Student: The target is a glutaredoxin domain-containing protein from Rhodobacterales: MIIYGLETCPLCQRAKKTLEDNGKSISFRDIRSNPLNDVELNELINEFGDRLVDRKSNDYRSLNVWLKNSEVDAQISSQPKVMARPIIRNKNNFYIGWDDEIKSQILSF

The starting design is a 69-residue minibinder: SLTPEGRFRVEKRKVLFRLIPIEEAGGSEEEFFEAHEKFKEIAKSNKSYEEKVKELNELVDEYFRKLNQ

Modelled complex:
Amino acid sequence: MIIYGLETCPLCQRAKKTLEDNGKSISFRDIRSNPLNDVELNELINEFGDRLVDRKSNDYRSLNVWLKNSEVDAQISSQPKVMARPIIRNKNNFYIGWDDEIKSQILSF
Amino acid sequence: SLTPEGRFRVEKRKVLFRLIPIEEAGGSEEEFFEAHEKFKEIAKSNKSYEEKVKELNELVDEYFRKLNQ
């Protein structure tokens, strides 16, 4: 099971701890230090589309004008920190964010 | 592996990123925004992905030719 996020993100840390405490083997991918490759990013864009970018974040608001007018692929490739986090992948099942509903869905498997 | 749409998305980004150095090469902000608008028009046209990638590369090549004049 893979978590995409930032090592410094409290929500990502919470997701990882909870899943490990429930017996899940977690591979954590810090997308700033280890950016997504083309295949990985494309899979996430196919799954989430525009939801993959956090337009409320300071990192998004700090993008220059032409990047804000670009597609999600260009935005994340230029600034990984604009990606919504955590993203959780188990095989072909994808989840965006972390809350009690997402926890329940993952742990019911 | 990537779908045809996924390959186009990746190729489109790669071509777009060829435009980014235009500011480093001495191009104006206005010239970049004009090229970016033409880029977006080609990208959403009804042509095949292969034809679009070809036209996007030609657009960028044309821009660098103009900067070298």
């Amino acid at each position: 099971m893979i978590i995409y996020g930032l090592e410094t993100c409290p929500l990502c840390q919470r997701a990882k701890k909870t899943l490990e405490d429930n017996g899940k083997s977690i591979s954590f991918r810090d997308i700033r230090s280890n950016p997504l490759n083309d295949v990985e990013l494309n899979e996430l864009i196919n799954e989430f589309g525009d939801r993959l970018v956090d337009r409320k974040s300071n990192d998004y608001r700090s993008l220059n004008v032409w990047l804000k007018n670009s597609e999600v692929d260009a935005q994340i490739s230029s600034q990984p920190k604009v990606m919504a986090r955590p993203i959780i992948r188990n095989k072909n099942n994808f989840y965006i964010g972390w809350d009690d509903e997402i926890k329940s869905q993952i742990l019911s498997f | 592996s990537l779908t045809p749409e996924g390959r186009f998305r990746v190729e489109k980004r790669k071509v777009l990123f060829r435009l980014i150095p235009i500011e480093e090469a001495g191009g104006s902000e206005e010239e970049f925004f004009e090229a970016h608008e033409k880029f977006k028009e080609i990208a959403k046209s009804n042509k095949s992905y292969e034809e679009k990638v070809k036209e996007l590369n030609e657009l960028v090549d044309e821009y660098f030719r103009k900067l070298n004049q």

How does it sit on the target?

Tutor: None of these binders has been made or assayed, so all structures and binding effects are predictions. Helix 1 supplies the polar contacts. Its R9 hydrogen-bonds to target N42 and N46 and rests on I45 and D73. Binder K12 forms a salt bridge with target E71, while R13 bridges to target D38 and D73 and hydrogen-bonds to S77. Binder L2 lies against target V39 and N42, V10 against D38, and F17 against A74 and S77. Finally, binder L16 and I20 join F32, F33 and H36 of helix 2 around the target's W66.

Student: What does the mutant R9W/R13N do?

Tutor: Predicted affinity is far lower, and no reliable pose emerges. Both arginines sit by acidic target residues, and neither replacement is charged. Losing that attraction is a likely cause, though the two edits cannot be separated.

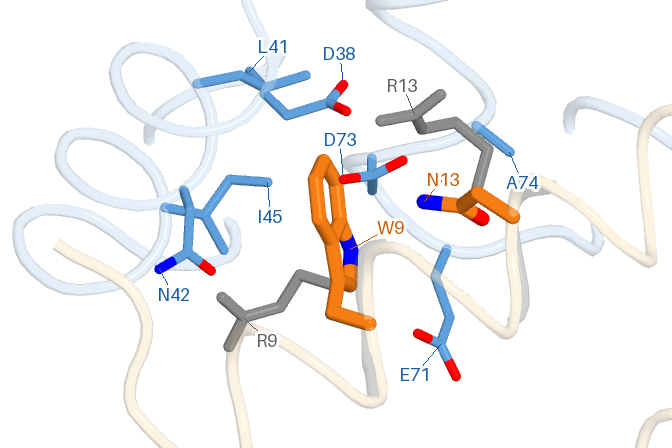
R9W/R13N laid onto the parent's pose near target D38, N42, I45 and D73, with old side chains gray, new ones orange and target residues blue. Dashes in these pictures mark polar contacts in a single prediction; the text follows the consensus of the predictions, so the two can differ.

Student: And L16A/F17L?

Tutor: It ranks about the same, so the parent sequence stays. A16 gives up target W66, and L17 keeps target A74 but loses S77. Binder I20 shifts from target W66 to L67, while L2 and K12 add packing against target D38 and E71, which may offset the losses.

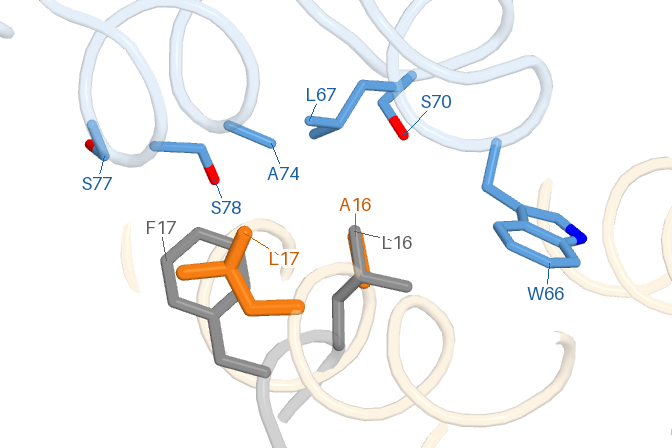
L16A/F17L with target W66, L67, A74 and S77.

Student: How about R9P/K40L?

Tutor: Computed binding goes down. The binder sits differently, and P9 keeps none of arginine's steady contacts. Proline also tends to disrupt helices. Position 40 only grazes the target before and after, so R9P is the likelier cause.

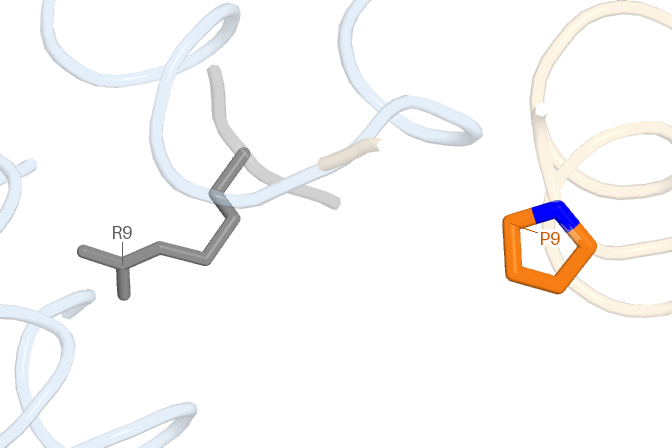
R9P, with the old binder laid onto the new pose.

Student: What happens with I20L/H36F?

Tutor: This mutant ranks higher and becomes the parent sequence. Both positions keep their contact with target W66, while L20 adds target L67 and F36 adds N69, although binder L16 loses W66. Leucine's different branching and phenylalanine's less polar ring may fit this hydrophobic patch better, but neither edit can take the credit alone.

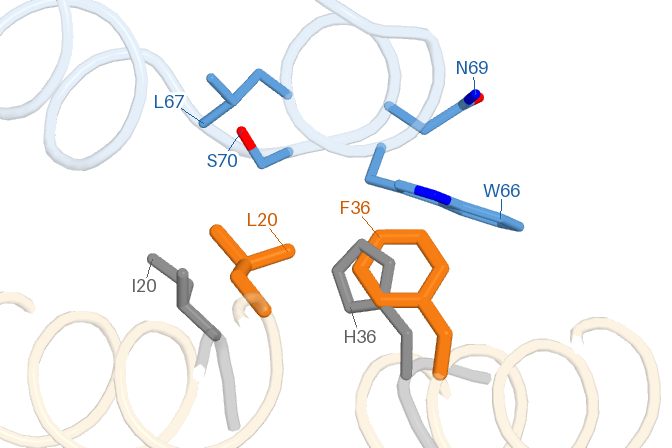
I20L/H36F with target W66, L67 and N69.

Student: What about K14R/F36L?

Tutor: The calculation disfavors it. R14 gains a salt bridge with target D38, which lysine only brushes, but L36 keeps just W66 and loses target N69. The new charge pair apparently fails to make up for the aromatic ring.

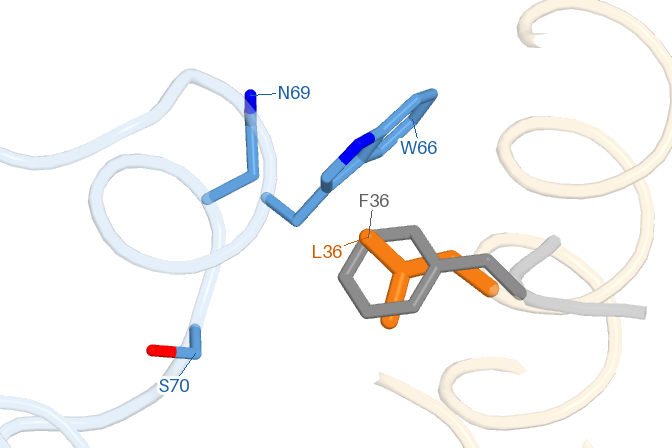
F36L beside target W66, N69 and S70.

Student: How does K12Y/L20M fare?

Tutor: It ranks far lower, without a dependable pose. Tyrosine cannot reproduce the salt bridge from K12 to target E71, and flexible methionine may fit target W66 and L67 less well than leucine. Either could contribute.

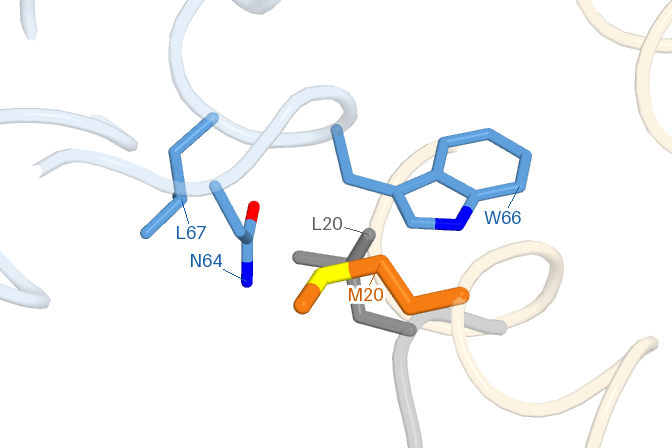
L20M near target N64, W66 and L67.

Student: And F17H/F32L?

Tutor: Computed binding drops sharply. In the parent, F17 covers target A74, S77 and S78, whereas H17 merely skims S78. L32 still meets target W66, so the more polar ring at 17 looks the likelier problem.

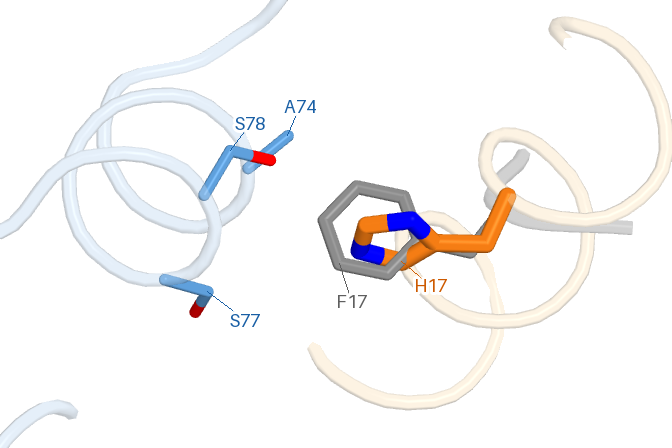
F17H facing target A74, S77 and S78.

Student: What comes of R9E/F36M?

Tutor: It is strongly disfavored by the calculation, and its placement is uncertain. Glutamate would put a negative charge beside target D73, where arginine offers a positive one. Methionine also removes the ring that lies against target W66 and N69.

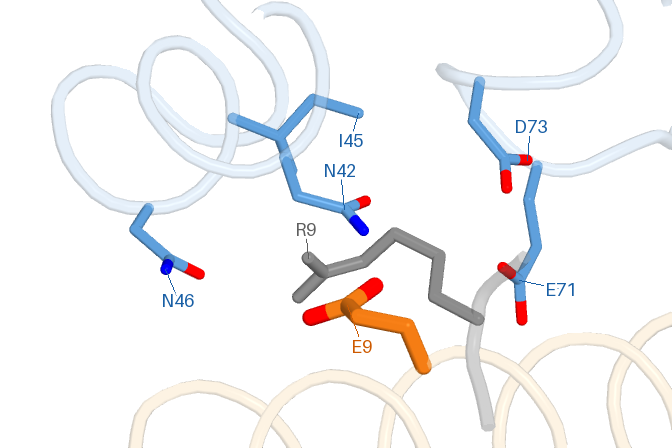
R9E among target N42, I45, N46 and D73.

Student: What does E23K/A35I do?

Tutor: Predicted affinity is higher, and both edits join the parent sequence. K23 just reaches target W66, while E23 has no steady contact, and neither residue at 35 has one. These contacts explain little. Swapping a negative charge for a positive one may suit this acidic site.

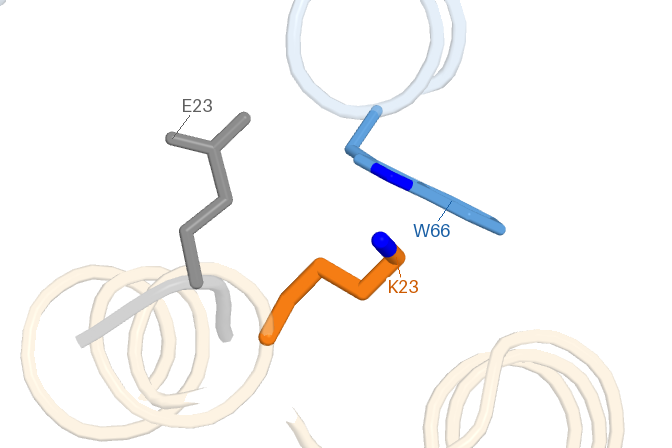
E23K near target W66, with the old binder laid onto the new pose.

Student: How about R13S/F17L?

Tutor: That mutant ranks far lower, and no pose is trustworthy. Serine cannot replace the salt bridges from R13 to target D38 and D73. F17L is tolerated alongside L16A in an earlier parent, which points toward R13S without proving it.

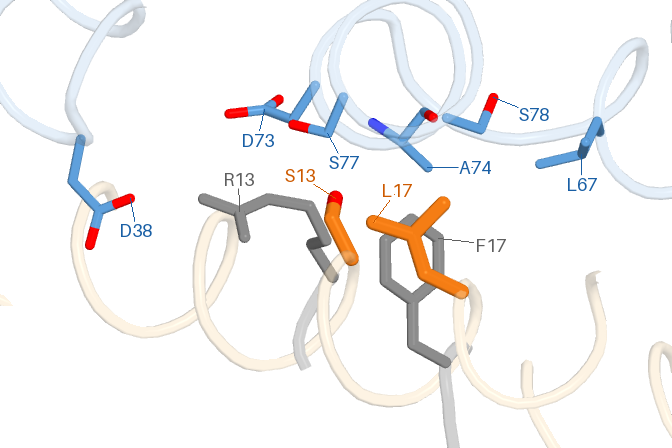
R13S/F17L with target D38, D73, A74 and S77.

Student: And V10E/F17V/F36T?

Tutor: Predicted affinity is much lower, with no settled pose to inspect. E10 would put an acid next to target D38. The other edits remove the rings covering target A74, S77 and S78 on one side and W66 and N69 on the other. All three could hurt.

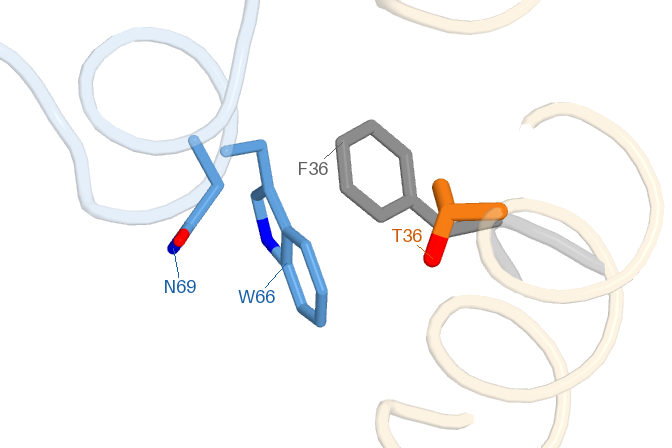
F36T laid onto the parent's pose beside target W66 and N69.

Student: What happens with K12Y/F36N?

Tutor: Computed binding goes down steeply. Y12 loses the salt bridge to target E71, while N36 leaves target W66 and hardly reaches N69. Binder F33 also loses W66, although K23 settles against it. Losing both a charge pair and aromatic packing probably explains the fall.

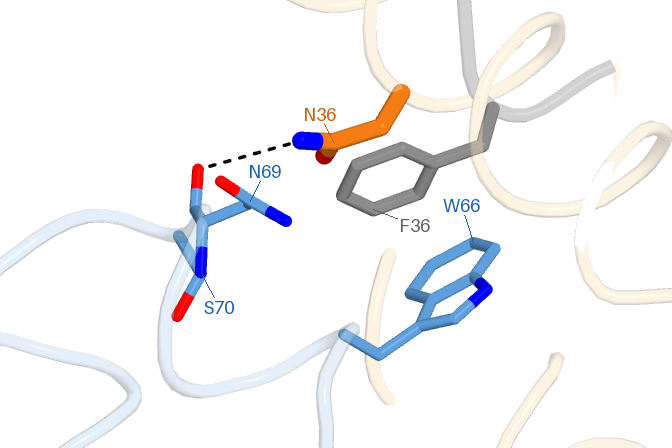
F36N with target W66, N69 and S70.

Student: What about R9T/V10R/L20Y?

Tutor: The calculation heavily disfavors it and cannot place it reliably. Threonine is probably too short for the hydrogen bonds R9 makes to target N42 and N46, and tyrosine may crowd target W66 and L67. R10 could in principle pair with target D38, which V10 rests on, but its own effect is unknown.

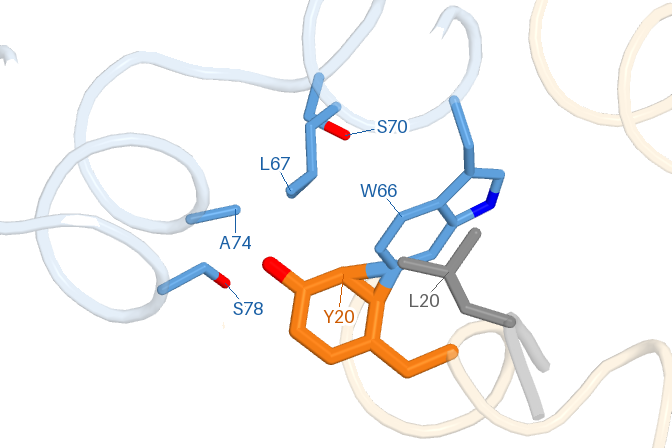
L20Y near target W66, L67 and A74.

Student: How does E37K/V60A/L67V fare, where L67 is the binder's own?

Tutor: Computed binding goes up, making this the parent sequence. None of the three positions has steady target contact before or after: 37 is in helix 2, and the others are in helix 3. Elsewhere, binder K23 now rests on target W66, and K40 hydrogen-bonds to the backbone of target N69. Altered charge or helix packing might be responsible, but the contacts do not show how.

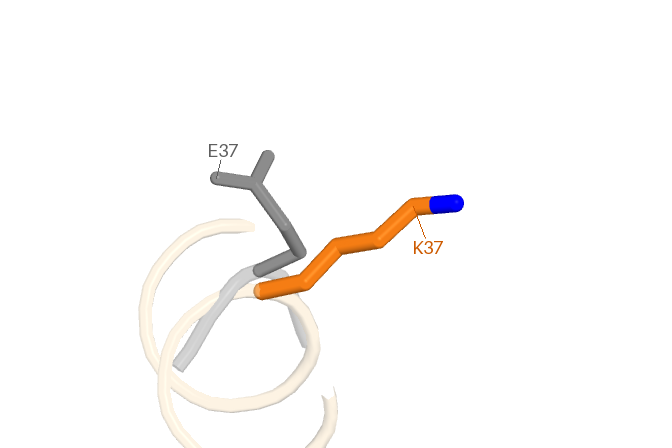
E37K on the binder.

Student: And R9Y/F36M?

Tutor: It ranks far below the parent, with no convincing pose. Tyrosine lacks the charge that R9 holds near target D73 and may miss its hydrogen bond to N42. Methionine takes an aromatic ring away from target W66 and N69. Their shares of the loss are unclear.

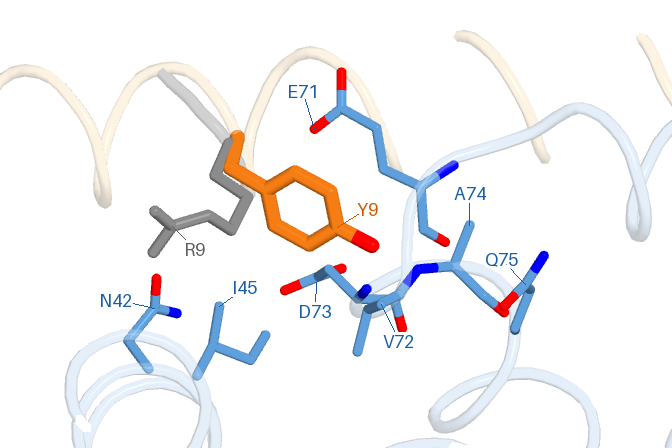
R9Y laid onto the parent's pose near target N42, I45 and D73.

Student: What does S1L/L20F do?

Tutor: Predicted affinity is far lower. Position 1 loses a glancing contact with target V39, and F20 touches target W66 and L67 just as leucine does. Binder K40 loses its hydrogen bond to target N69. The larger ring may shift the fit, but these contacts hardly explain so large a drop.

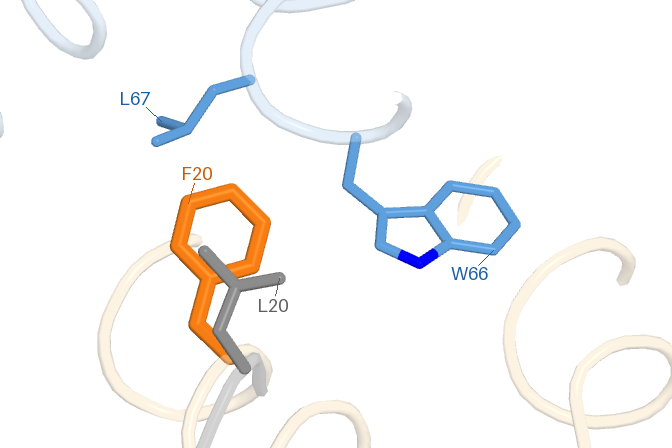
L20F against target W66 and L67.

Student: Which design is best overall?

Tutor: The one carrying I20L/E23K/A35I/H36F/E37K/V60A/L67V, which ranks far higher than the start and has a confidently predicted interface: SLTPEGRFRVEKRKVLFRLLPIKEAGGSEEEFFEIFKKFKEIAKSNKSYEEKVKELNELADEYFRKVNQ

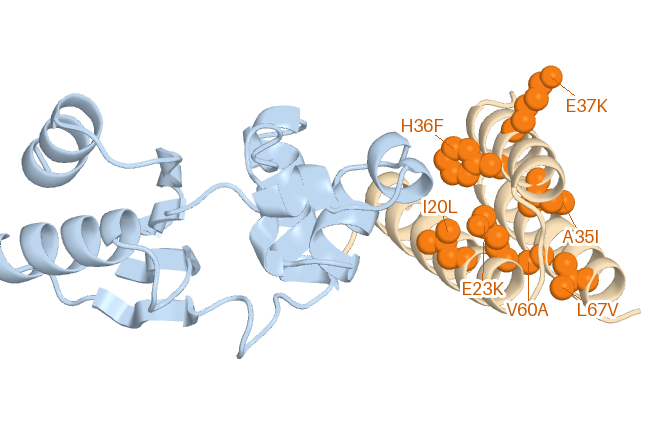
The final complex, with the target pale blue, the binder pale orange and side chains that differ from the start as orange spheres.

Student: So what does this target want from a binder?

Tutor: The predictions favor long, positive side chains on helix 1: R9 by target N42 and D73, K12 paired with E71, and R13 with D38 and D73. They also favor hydrophobic cover, with binder L2 and V10 near target D38, F17 over A74, S77 and S78, and L20, F32, F33 and F36 around W66. At the edge, binder K23 and K40 add contacts to target W66 and N69, and both mutants that swap glutamate for lysine rank higher.

The predictions argue against removing the charges at binder positions 9, 12 and 13, putting a small or polar residue at 17, replacing L20 with methionine or an aromatic, or giving up the ring at 36. Every mutant combines edits, so these preferences for single positions remain inferences.